# Designing a minibinder against a PTS subunit IIA

The target is the PTS lactose/cellobiose transporter subunit IIA from Metabacillus.

Target sequence: MVQEKRRIKIVQDLELIPFQIISEVGAARSSFMEALMHGRKGEYAEAKEKVLEAQAYLSAGHKVHAGLVQKEAAGEEVKVTLLMVHAEDLMITTETMGEMVKEMIHMYKEFRRS

Starting binder: MSPDRRLYLRFLRFTRKKFGLNGNEERARAAARTGLLSLGLMSDDDEDEFMEDAARIMREILAQ

Here is the predicted structure of the unmutated complex.
């Protein structure tokens, strides 16, 4: 009974943290794509709002990840799963996506001036 | 139930609880869709099924 509750909690913890990162980063990626849509339509204020929204989601994902890094640095065991590796990969690639989105919106602005 | 289907439903339920209860339904679906696509648990062809699953799970959550 107690061991089974502990096993269930461990499985839930192994999924909850990666799920939180993946979902925050997923929301960020969605907002970045909305920003591109607005930029393509010449709606630059809306595009900027969506970039800021995406960055906030990405920051929330980073805060969750930073908490794990701090625990490991303090000597606590942090379990690494393939789901967690995926979450980290998604977070890092979304950072790059965000820089590209900002440049693409800038390019839309320059094309309209031409 | 296949292990992939089980993981899909657990992730979808997580995102519905995390984002859906705050009233931003479109944001909740976007977070779930993007996450599921990245995990390889959904493809673009699955959109109708995803919408049905998301709605059913939200009804279950609200009924609790």
């Amino acid at each position: 009974m107690v061991q089974e509750k502990r096993r269930i909690k461990i499985v839930q913890d192994l999924e909850l943290i990666p799920f939180q990162i993946i979902s925050e980063v997923g929301a960020a990626r969605s907002s970045f794509m909305e920003a591109l849509m607005h930029g393509r339509k010449g709606e630059y204020a809306e595009a900027k709002e969506k970039v800021l929204e995406a960055q906030a989601y990405l920051s929330a994902g980073h805060k969750v990840h930073a908490g794990l890094v701090q625990k490991e640095a303090a000597g606590e065991e942090v379990k690494v799963t393939l789901l967690m590796v995926h979450a980290e990969d998604l977070m890092i690639t979304t950072e790059t996506m965000g820089e590209m989105v900002k440049e693409m919106i800038h390019m839309y602005k320059e094309f309209r001036r031409s | 139930m296949s292990p992939d289907r089980r993981l899909y439903l657990r992730f979808l339920r997580f995102t519905r609880k995390k984002f859906g209860l705050n009233g931003n339904e479109e944001r909740a679906r976007a977070a779930a869709r993007t996450g599921l696509l990245s995990l390889g648990l959904m493809s673009d062809d699955d959109e109708d099924e995803f919408m049905e699953d998301a709605a059913r799970i939200m009804r279950e959550i609200l009924a609790q």

All structures and binding effects here are computational predictions, not measurements.

## Binder helix 1 and the target's Leu16 to Glu24

The first variant is F14Q+K18P+F19K. Binder Phe14 rests on target Leu16, Phe19 and Gln20, binder Lys18 pairs with target Glu24, and binder Phe19 touches target Ser23. Computationally, the variant binds unfavorably compared with the starting design, which remains the parent sequence. No reliable pose emerges. Losing aromatic surface and putting proline in a helix could both hurt.

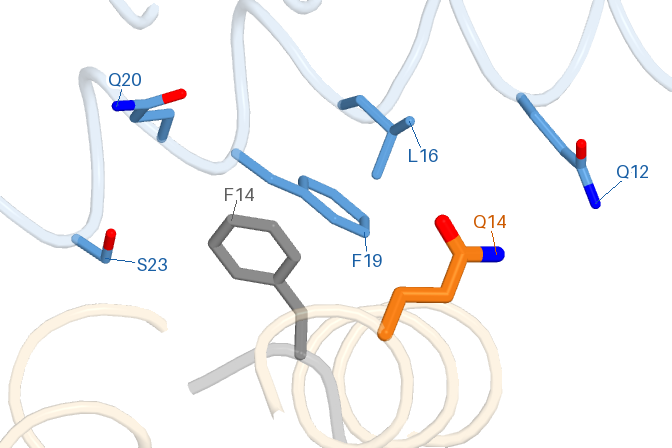
F14Q, overlaid on the parent pose near target Leu16, Phe19 and Gln20, with the old side chain gray, the new one orange and target residues blue. Each close-up shows one of several predicted models, with close polar atoms joined by dashes; only those that persist from model to model count as bonds in the text.

F14Y alone adds a hydroxyl to the ring lying against target Leu16, Phe19 and Gln20. The thing to know is that it weakens the predicted interaction, so it is dropped. The binder's placement becomes uncertain, perhaps because this largely greasy patch offers the hydroxyl no good partner.

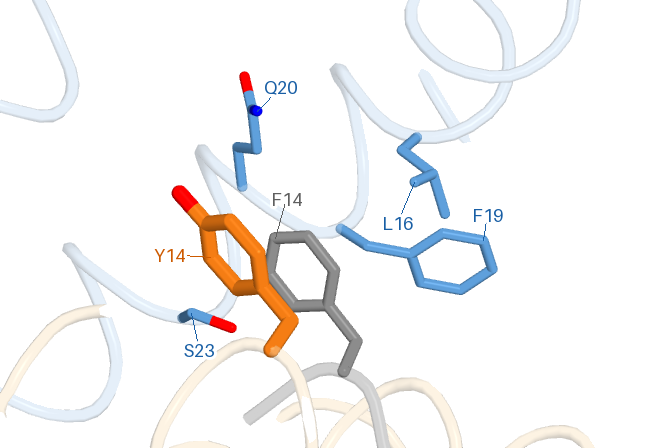
F14Y beside target Leu16, Phe19, Gln20 and Ser23.

## Binder helix 2 and the neighboring helix 1 contacts

Next comes R27K+T34N+L62E. Binder Arg27 pairs with target Glu53 and hydrogen bonds to Tyr57, but sits near the target's positive Lys50. Binder Thr34 touches target Gly26 and Arg29, while binder Leu62, in helix 3, makes no lasting contact. With these mutations, the binder is predicted to bind far more tightly, and this becomes the parent sequence.

Binder Lys27 forms salt bridges with target Glu34 and Glu53, hydrogen bonds to Ser30 and Ser31, and lies along Ala27 and Tyr57, clear of Lys50. Its compact charged tip seems to suit this polar pocket. Binder Asn34 hydrogen bonds to the target's Gly26 backbone, and binder Arg10 gains contact with target Phe19. Binder Glu62 stays off the interface. No single mutation can be given the credit.

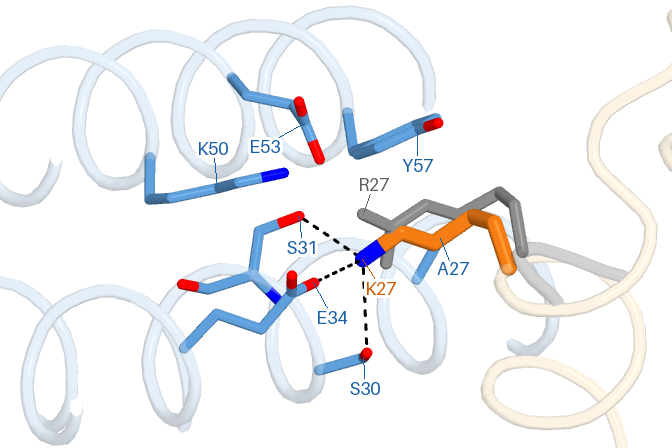
R27K among target Ser30, Ser31, Glu34, Lys50, Glu53 and Tyr57.

L7M+R10K+A31V changes binder Leu7 and Arg10, which both touch target Phe19, and binder Ala31, which faces target Ala27. Arg10 also pairs with target Glu15. In the model, this binder compares very unfavorably with the parent and is set aside. Its docking is unresolved. Valine's branching may crowd the alanine-to-alanine contact, though the helix 1 mutations could contribute.

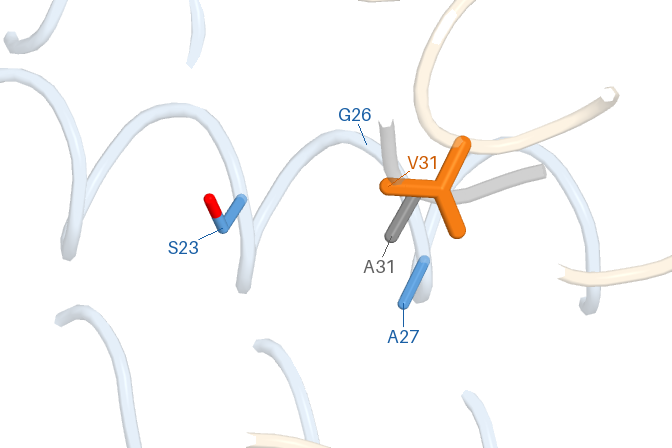
A31V facing target Ser23, Gly26 and Ala27.

F14Y now goes into the current parent, where binder Phe14 still covers target Leu16, Phe19 and Gln20. The main point is that it greatly weakens the predicted interaction and is not kept. Again there is no dependable pose, suggesting that the added helix 2 contacts cannot make up for a hydroxyl here.

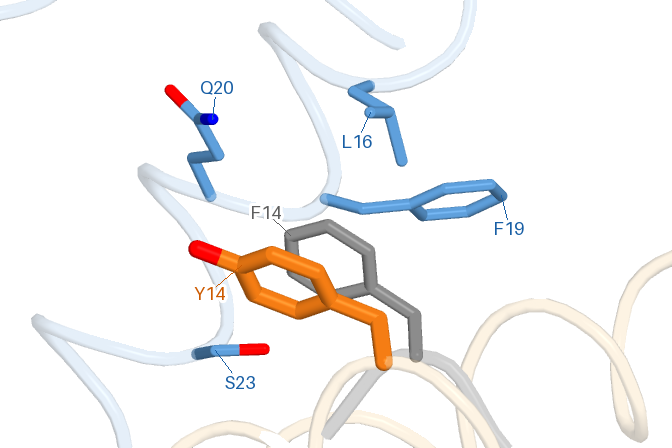
F14Y in the updated parent, near target Leu16, Phe19 and Gln20.

## The target surface around Ser23 and Ala27

In T15V+F19M+D45E, binder Thr15 starts against target Ser23, and binder Phe19 spans target Ser23, Glu24, Ala27 and Tyr57. Binder Asp45 is a loop residue without steady target contact. With this set, the binder is expected to bind far less tightly, so the parent stands. The model cannot place it with confidence. Valine removes a hydroxyl next to a serine, a possible cost that this combination cannot isolate.

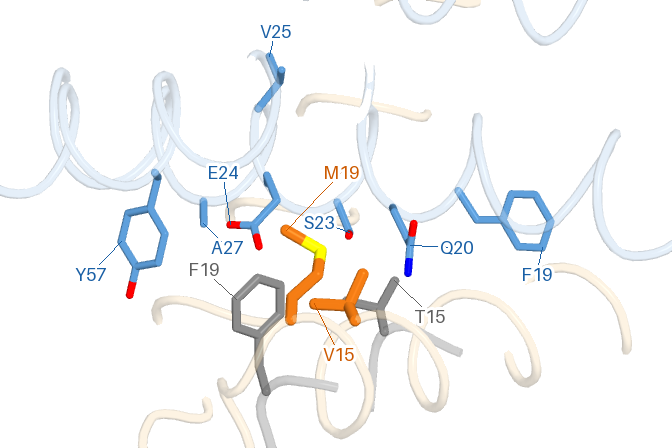
F19M and T15V overlaid on the parent pose, near target Ser23, Glu24, Ala27 and Tyr57.

L7F+F19Y+K27R enlarges binder Leu7 on target Phe19, binder Phe19 beside target Ser23 and Ala27, and binder Lys27 between target Glu34 and Glu53. Computationally, it binds much less favorably than the parent and is discarded. No trustworthy pose results. Arginine keeps the charge but may not fit lysine's pocket, and the larger aromatics may add crowding.

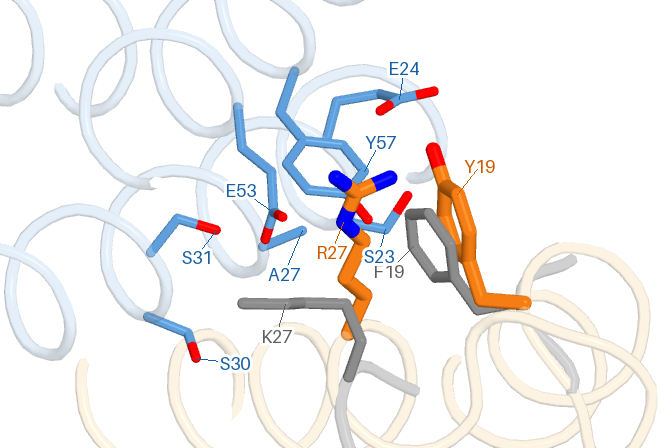
K27R and F19Y overlaid on the parent pose, near target Ser23, Ser30, Ser31, Glu53 and Tyr57.

R10M+F11W+A31I replaces binder Arg10, which contacts target Glu15 and Phe19, binder Phe11, which rests on target Phe19, Ile22 and Ser23, and binder Ala31, opposite target Ala27. The upshot is a much weaker predicted interaction, and none of these carries forward. The binding arrangement is uncertain. Tryptophan and isoleucine may simply be too big for surfaces that already meet closely.

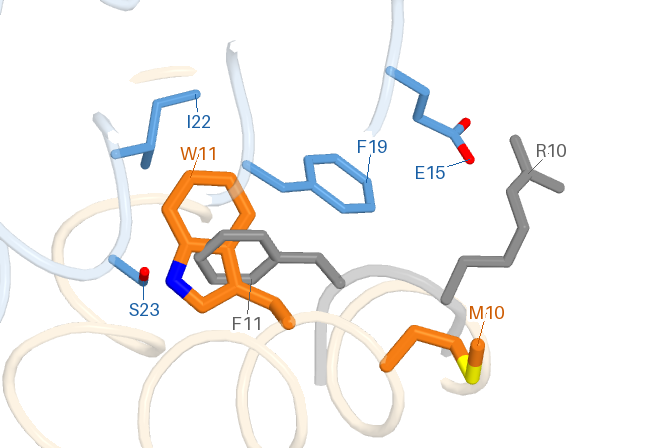
F11W and R10M overlaid on the parent pose, beside target Glu15, Phe19, Ile22 and Ser23.

R16M+F19M+E52R changes binder Phe19, lying across target Ser23, Glu24, Ala27 and Tyr57, along with binder Arg16 and Glu52, neither of which holds a target contact. With these mutations, the modelled binder appears to bind more tightly, making it the new parent sequence.

Binder Met19 keeps target Ser23, Glu24 and Ala27 but lets go of Tyr57, and the other new residues stay off the interface. Binder Thr15 gains a hydrogen bond to target Ser23, and binder Leu39 reaches target Ile22. Flexible methionine may let the helices settle closer. But F19M also appeared in the unfavorable T15V+F19M+D45E, so any benefit depends on its company, possibly on keeping Thr15.

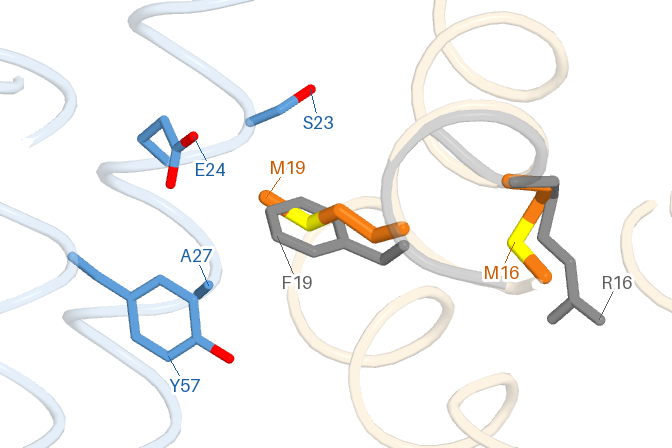
F19M and R16M, shown with target Ser23, Glu24, Ala27 and Tyr57.

K18A removes a binder lysine that touches target Gln20 and forms a salt bridge with Glu24. Computationally, this binder compares favorably with the parent and replaces it. Binder Ala18 has no steady target contact, binder Phe14 now also reaches target Val11, and binder Arg10 loses its salt bridge to target Glu15. The contacts don't readily explain the gain. Exposed salt bridges often contribute little, and alanine may help by stabilizing the helix.

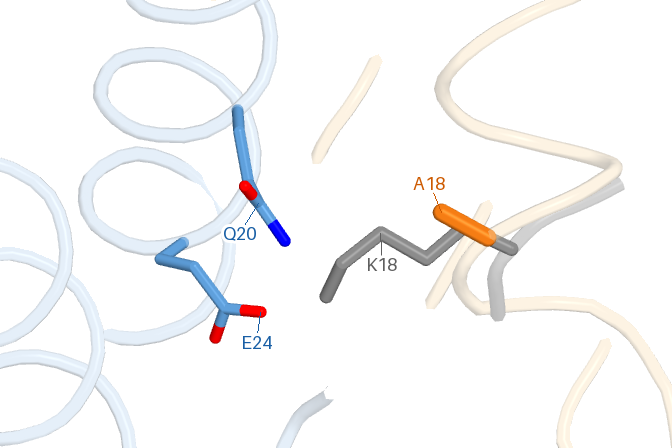
K18A opposite target Gln20 and Glu24.

## The target's Phe19 patch and the pocket by Glu34

F11L+T15I+A30R alters binder Phe11 on target Phe19 and Ile22, binder Thr15 with its hydrogen bond to target Ser23, and binder Ala30, which only grazes target Gly26 and Ser30. What matters is that the predicted interaction weakens sharply, so the parent is retained.

The pose shifts. Binder Leu11 loses target Ile22, and binder Ile15 trades target Ser23 for Phe19 and Gln20. Binder Arg30 reaches target Ser30, Ser31, Glu34 and Glu53, the partners Lys27 uses in the parent, and approaches target Lys50. Binder Arg10 regains target Glu15, but it and Leu7 leave target Phe19. The new salt bridges apparently cannot repay the disturbed packing.

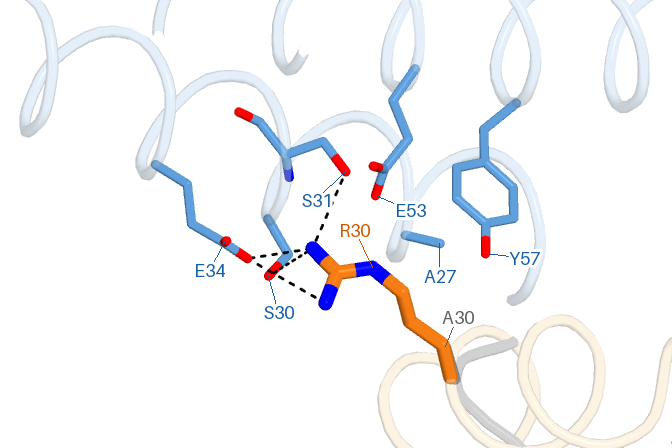
A30R, with the old binder overlaid on the new pose, near target Ser30, Ser31, Glu34, Glu53 and Tyr57.

M19F+K27R+N34I changes binder Met19 over target Ser23, Glu24 and Ala27, binder Lys27 in the polar pocket, and binder Asn34 on the target's Gly26 backbone. With these, predicted binding is far looser, and the variant is dropped.

Binder Phe19 recovers target Tyr57. Binder Arg27 keeps target Glu53 and Tyr57 but loses Ser30, Ser31 and Glu34, and is back near Lys50. Binder Ile34 touches target Gly26, Arg29 and Ser30 without a hydrogen bond. The lost polar network probably outweighs the extra nonpolar contact.

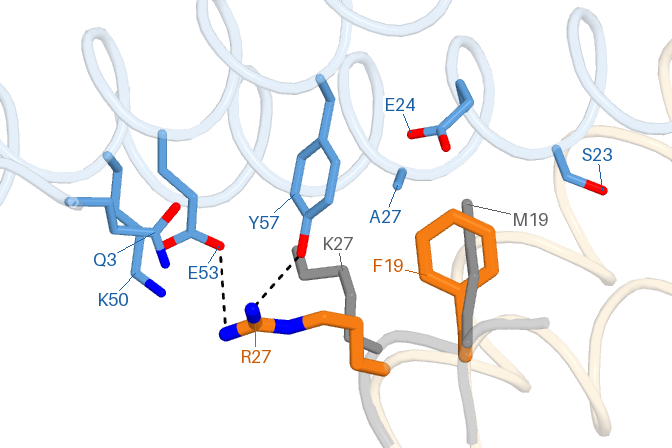
K27R and M19F near target Ser23, Ala27, Lys50, Glu53 and Tyr57.

## Where binder helix 2 crosses target Gly26 and Ala27

F11N+A31N+N34H affects binder Phe11 on target Phe19 and Ile22, binder Ala31 on target Ala27, and binder Asn34 at target Gly26. By calculation, it binds much less favorably than the parent, which stays. No convincing pose appears. Asparagine is a poor substitute for a hydrophobic ring, and both helix 2 mutations add bulk where space looks limited.

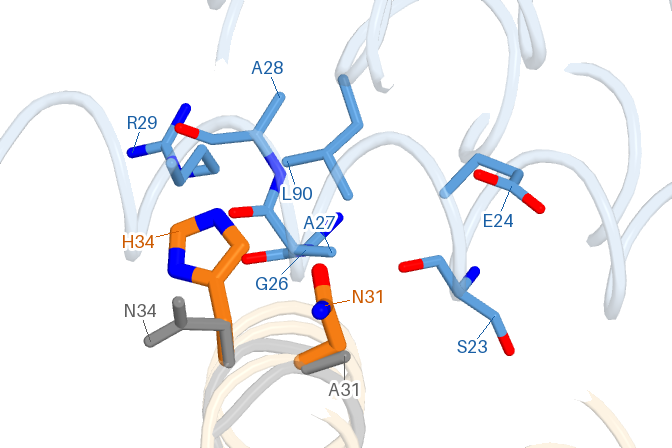
A31N and N34H overlaid on the parent pose, near target Ser23, Gly26, Ala27 and Arg29.

A31Q changes only the binder methyl group facing target Ala27. The thing to know is that it severely weakens the predicted interaction and is not adopted. The model finds no secure placement. This isolates position 31, and since valine, isoleucine and asparagine also came with large losses, size looks a likelier problem than polarity.

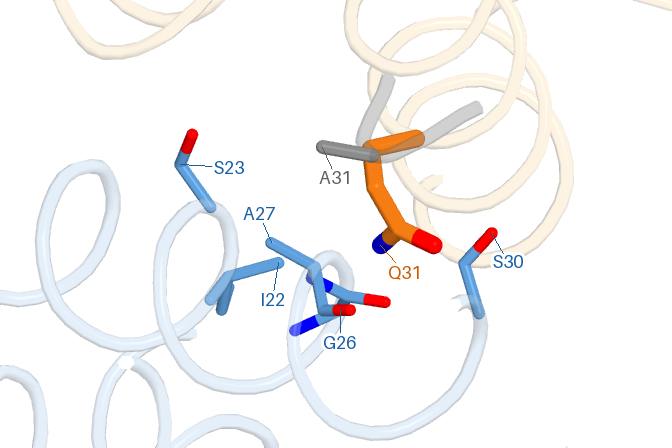
A31Q beside target Ser23, Gly26, Ala27 and Ser30.

M19F+K27R+A31K replaces binder Met19, Lys27 and Ala31, all touching target Ala27, with Lys27 also bridging target Glu34 and Glu53. With this combination, the binder is expected to hold the target far less tightly, and the parent is unchanged. The pose is undetermined. A long side chain at 31 could be enough to explain this, and arginine at 27 may compound it.

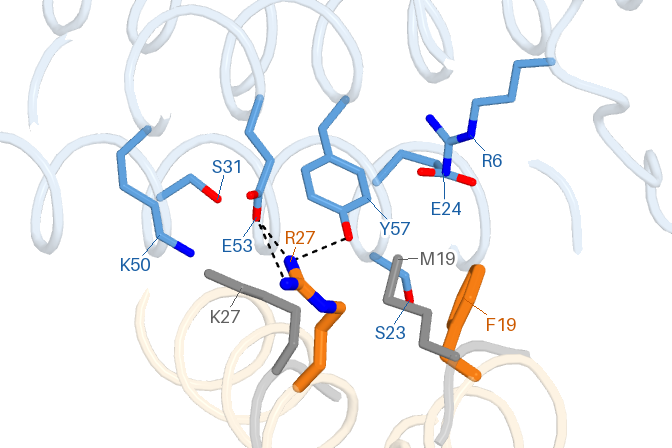
K27R and M19F with target Ser23, Glu24, Ser31, Lys50, Glu53 and Tyr57.

## Around the target's Phe19 and Ile22

L7H+R10D+A30S changes binder Leu7 and Arg10, both against target Phe19, and binder Ala30, which skims target Gly26 and Ser30. Computationally, it binds unfavorably compared with the parent and is left behind. His7, Asp10 and Ser30 of the binder keep those same partners, so the contacts alone don't explain the loss. Polar groups may cover the target's ring less well, and aspartate may be unwelcome near target Glu15.

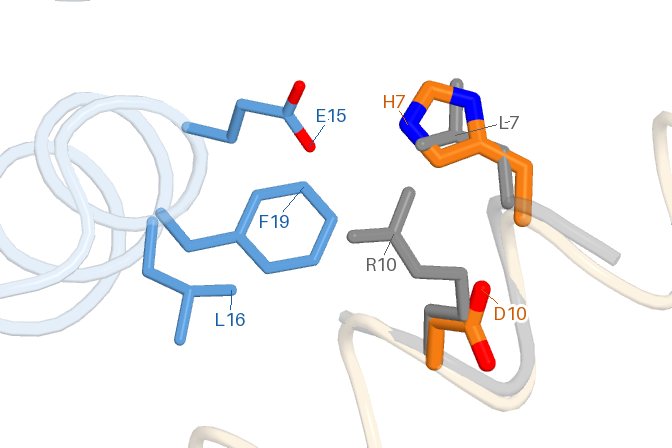
R10D and L7H near target Glu15, Leu16 and Phe19.

L7E+F14I+L39K replaces binder Leu7 on target Phe19, binder Phe14 on target Val11, Leu16, Phe19 and Gln20, and binder Leu39 on target Ile22 and His86. The result is a much weaker predicted interaction, and the parent is kept. No credible pose forms. Charges on hydrophobic contacts are probably costly, and isoleucine cannot reproduce a flat ring.

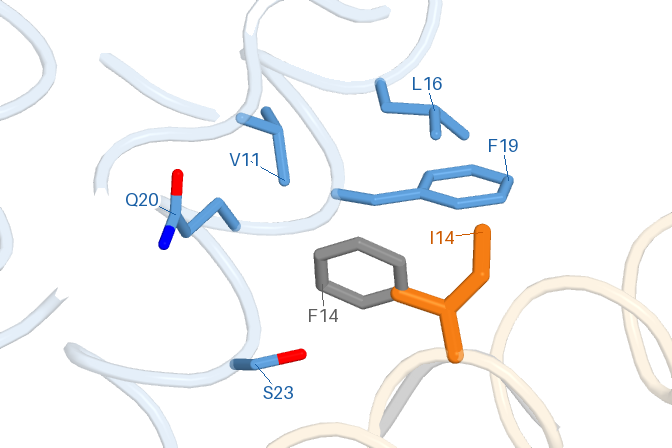
F14I overlaid on the parent pose, near target Val11, Leu16, Phe19 and Gln20.

## What this target wants from a binder

The best design overall carries R27K+T34N+L62E, R16M+F19M+E52R and K18A. It has a confidently modelled interface and is predicted to bind far better than the starting binder.

Final binder: MSPDRRLYLRFLRFTMKAMGLNGNEEKARAAARNGLLSLGLMSDDDEDEFMRDAARIMREIEAQ

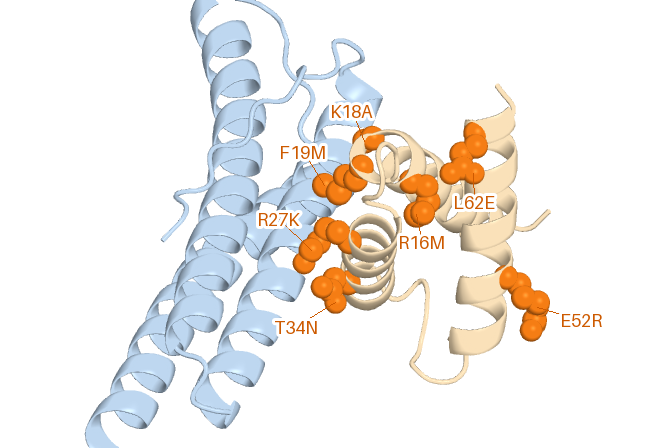
The final complex, with the target pale blue, the binder pale orange and side chains that differ from the start as orange spheres.

On binder helix 1, the predictions favor hydrophobic cover for target Phe19 and its neighbors, supplied by Leu7, Phe11, Phe14 and the side chain of Arg10. The evidence is clearest for Phe14, where even an added hydroxyl is unfavorable. Binder Thr15 offers a hydrogen bond to target Ser23, flexible Met19 fits beside it, and alanine is preferred to lysine at binder position 18.

On binder helix 2, they favor Lys27 between target Glu34 and Glu53, tiny Ala31 against target Ala27, and Asn34 bonding to the target's Gly26 backbone. Lys27 and Asn34 were never tested alone. Binder Leu39 covers target Ile22 and His86, and the unvaried binder Ser38 hydrogen bonds to target His86 and touches Leu90.

The predictions argue against bulk at binder position 31, arginine at 27 or 30, and polar replacements on the hydrophobic patches, though much of that evidence comes from combined mutations. They favor a close fit between the helices over simply adding salt bridges.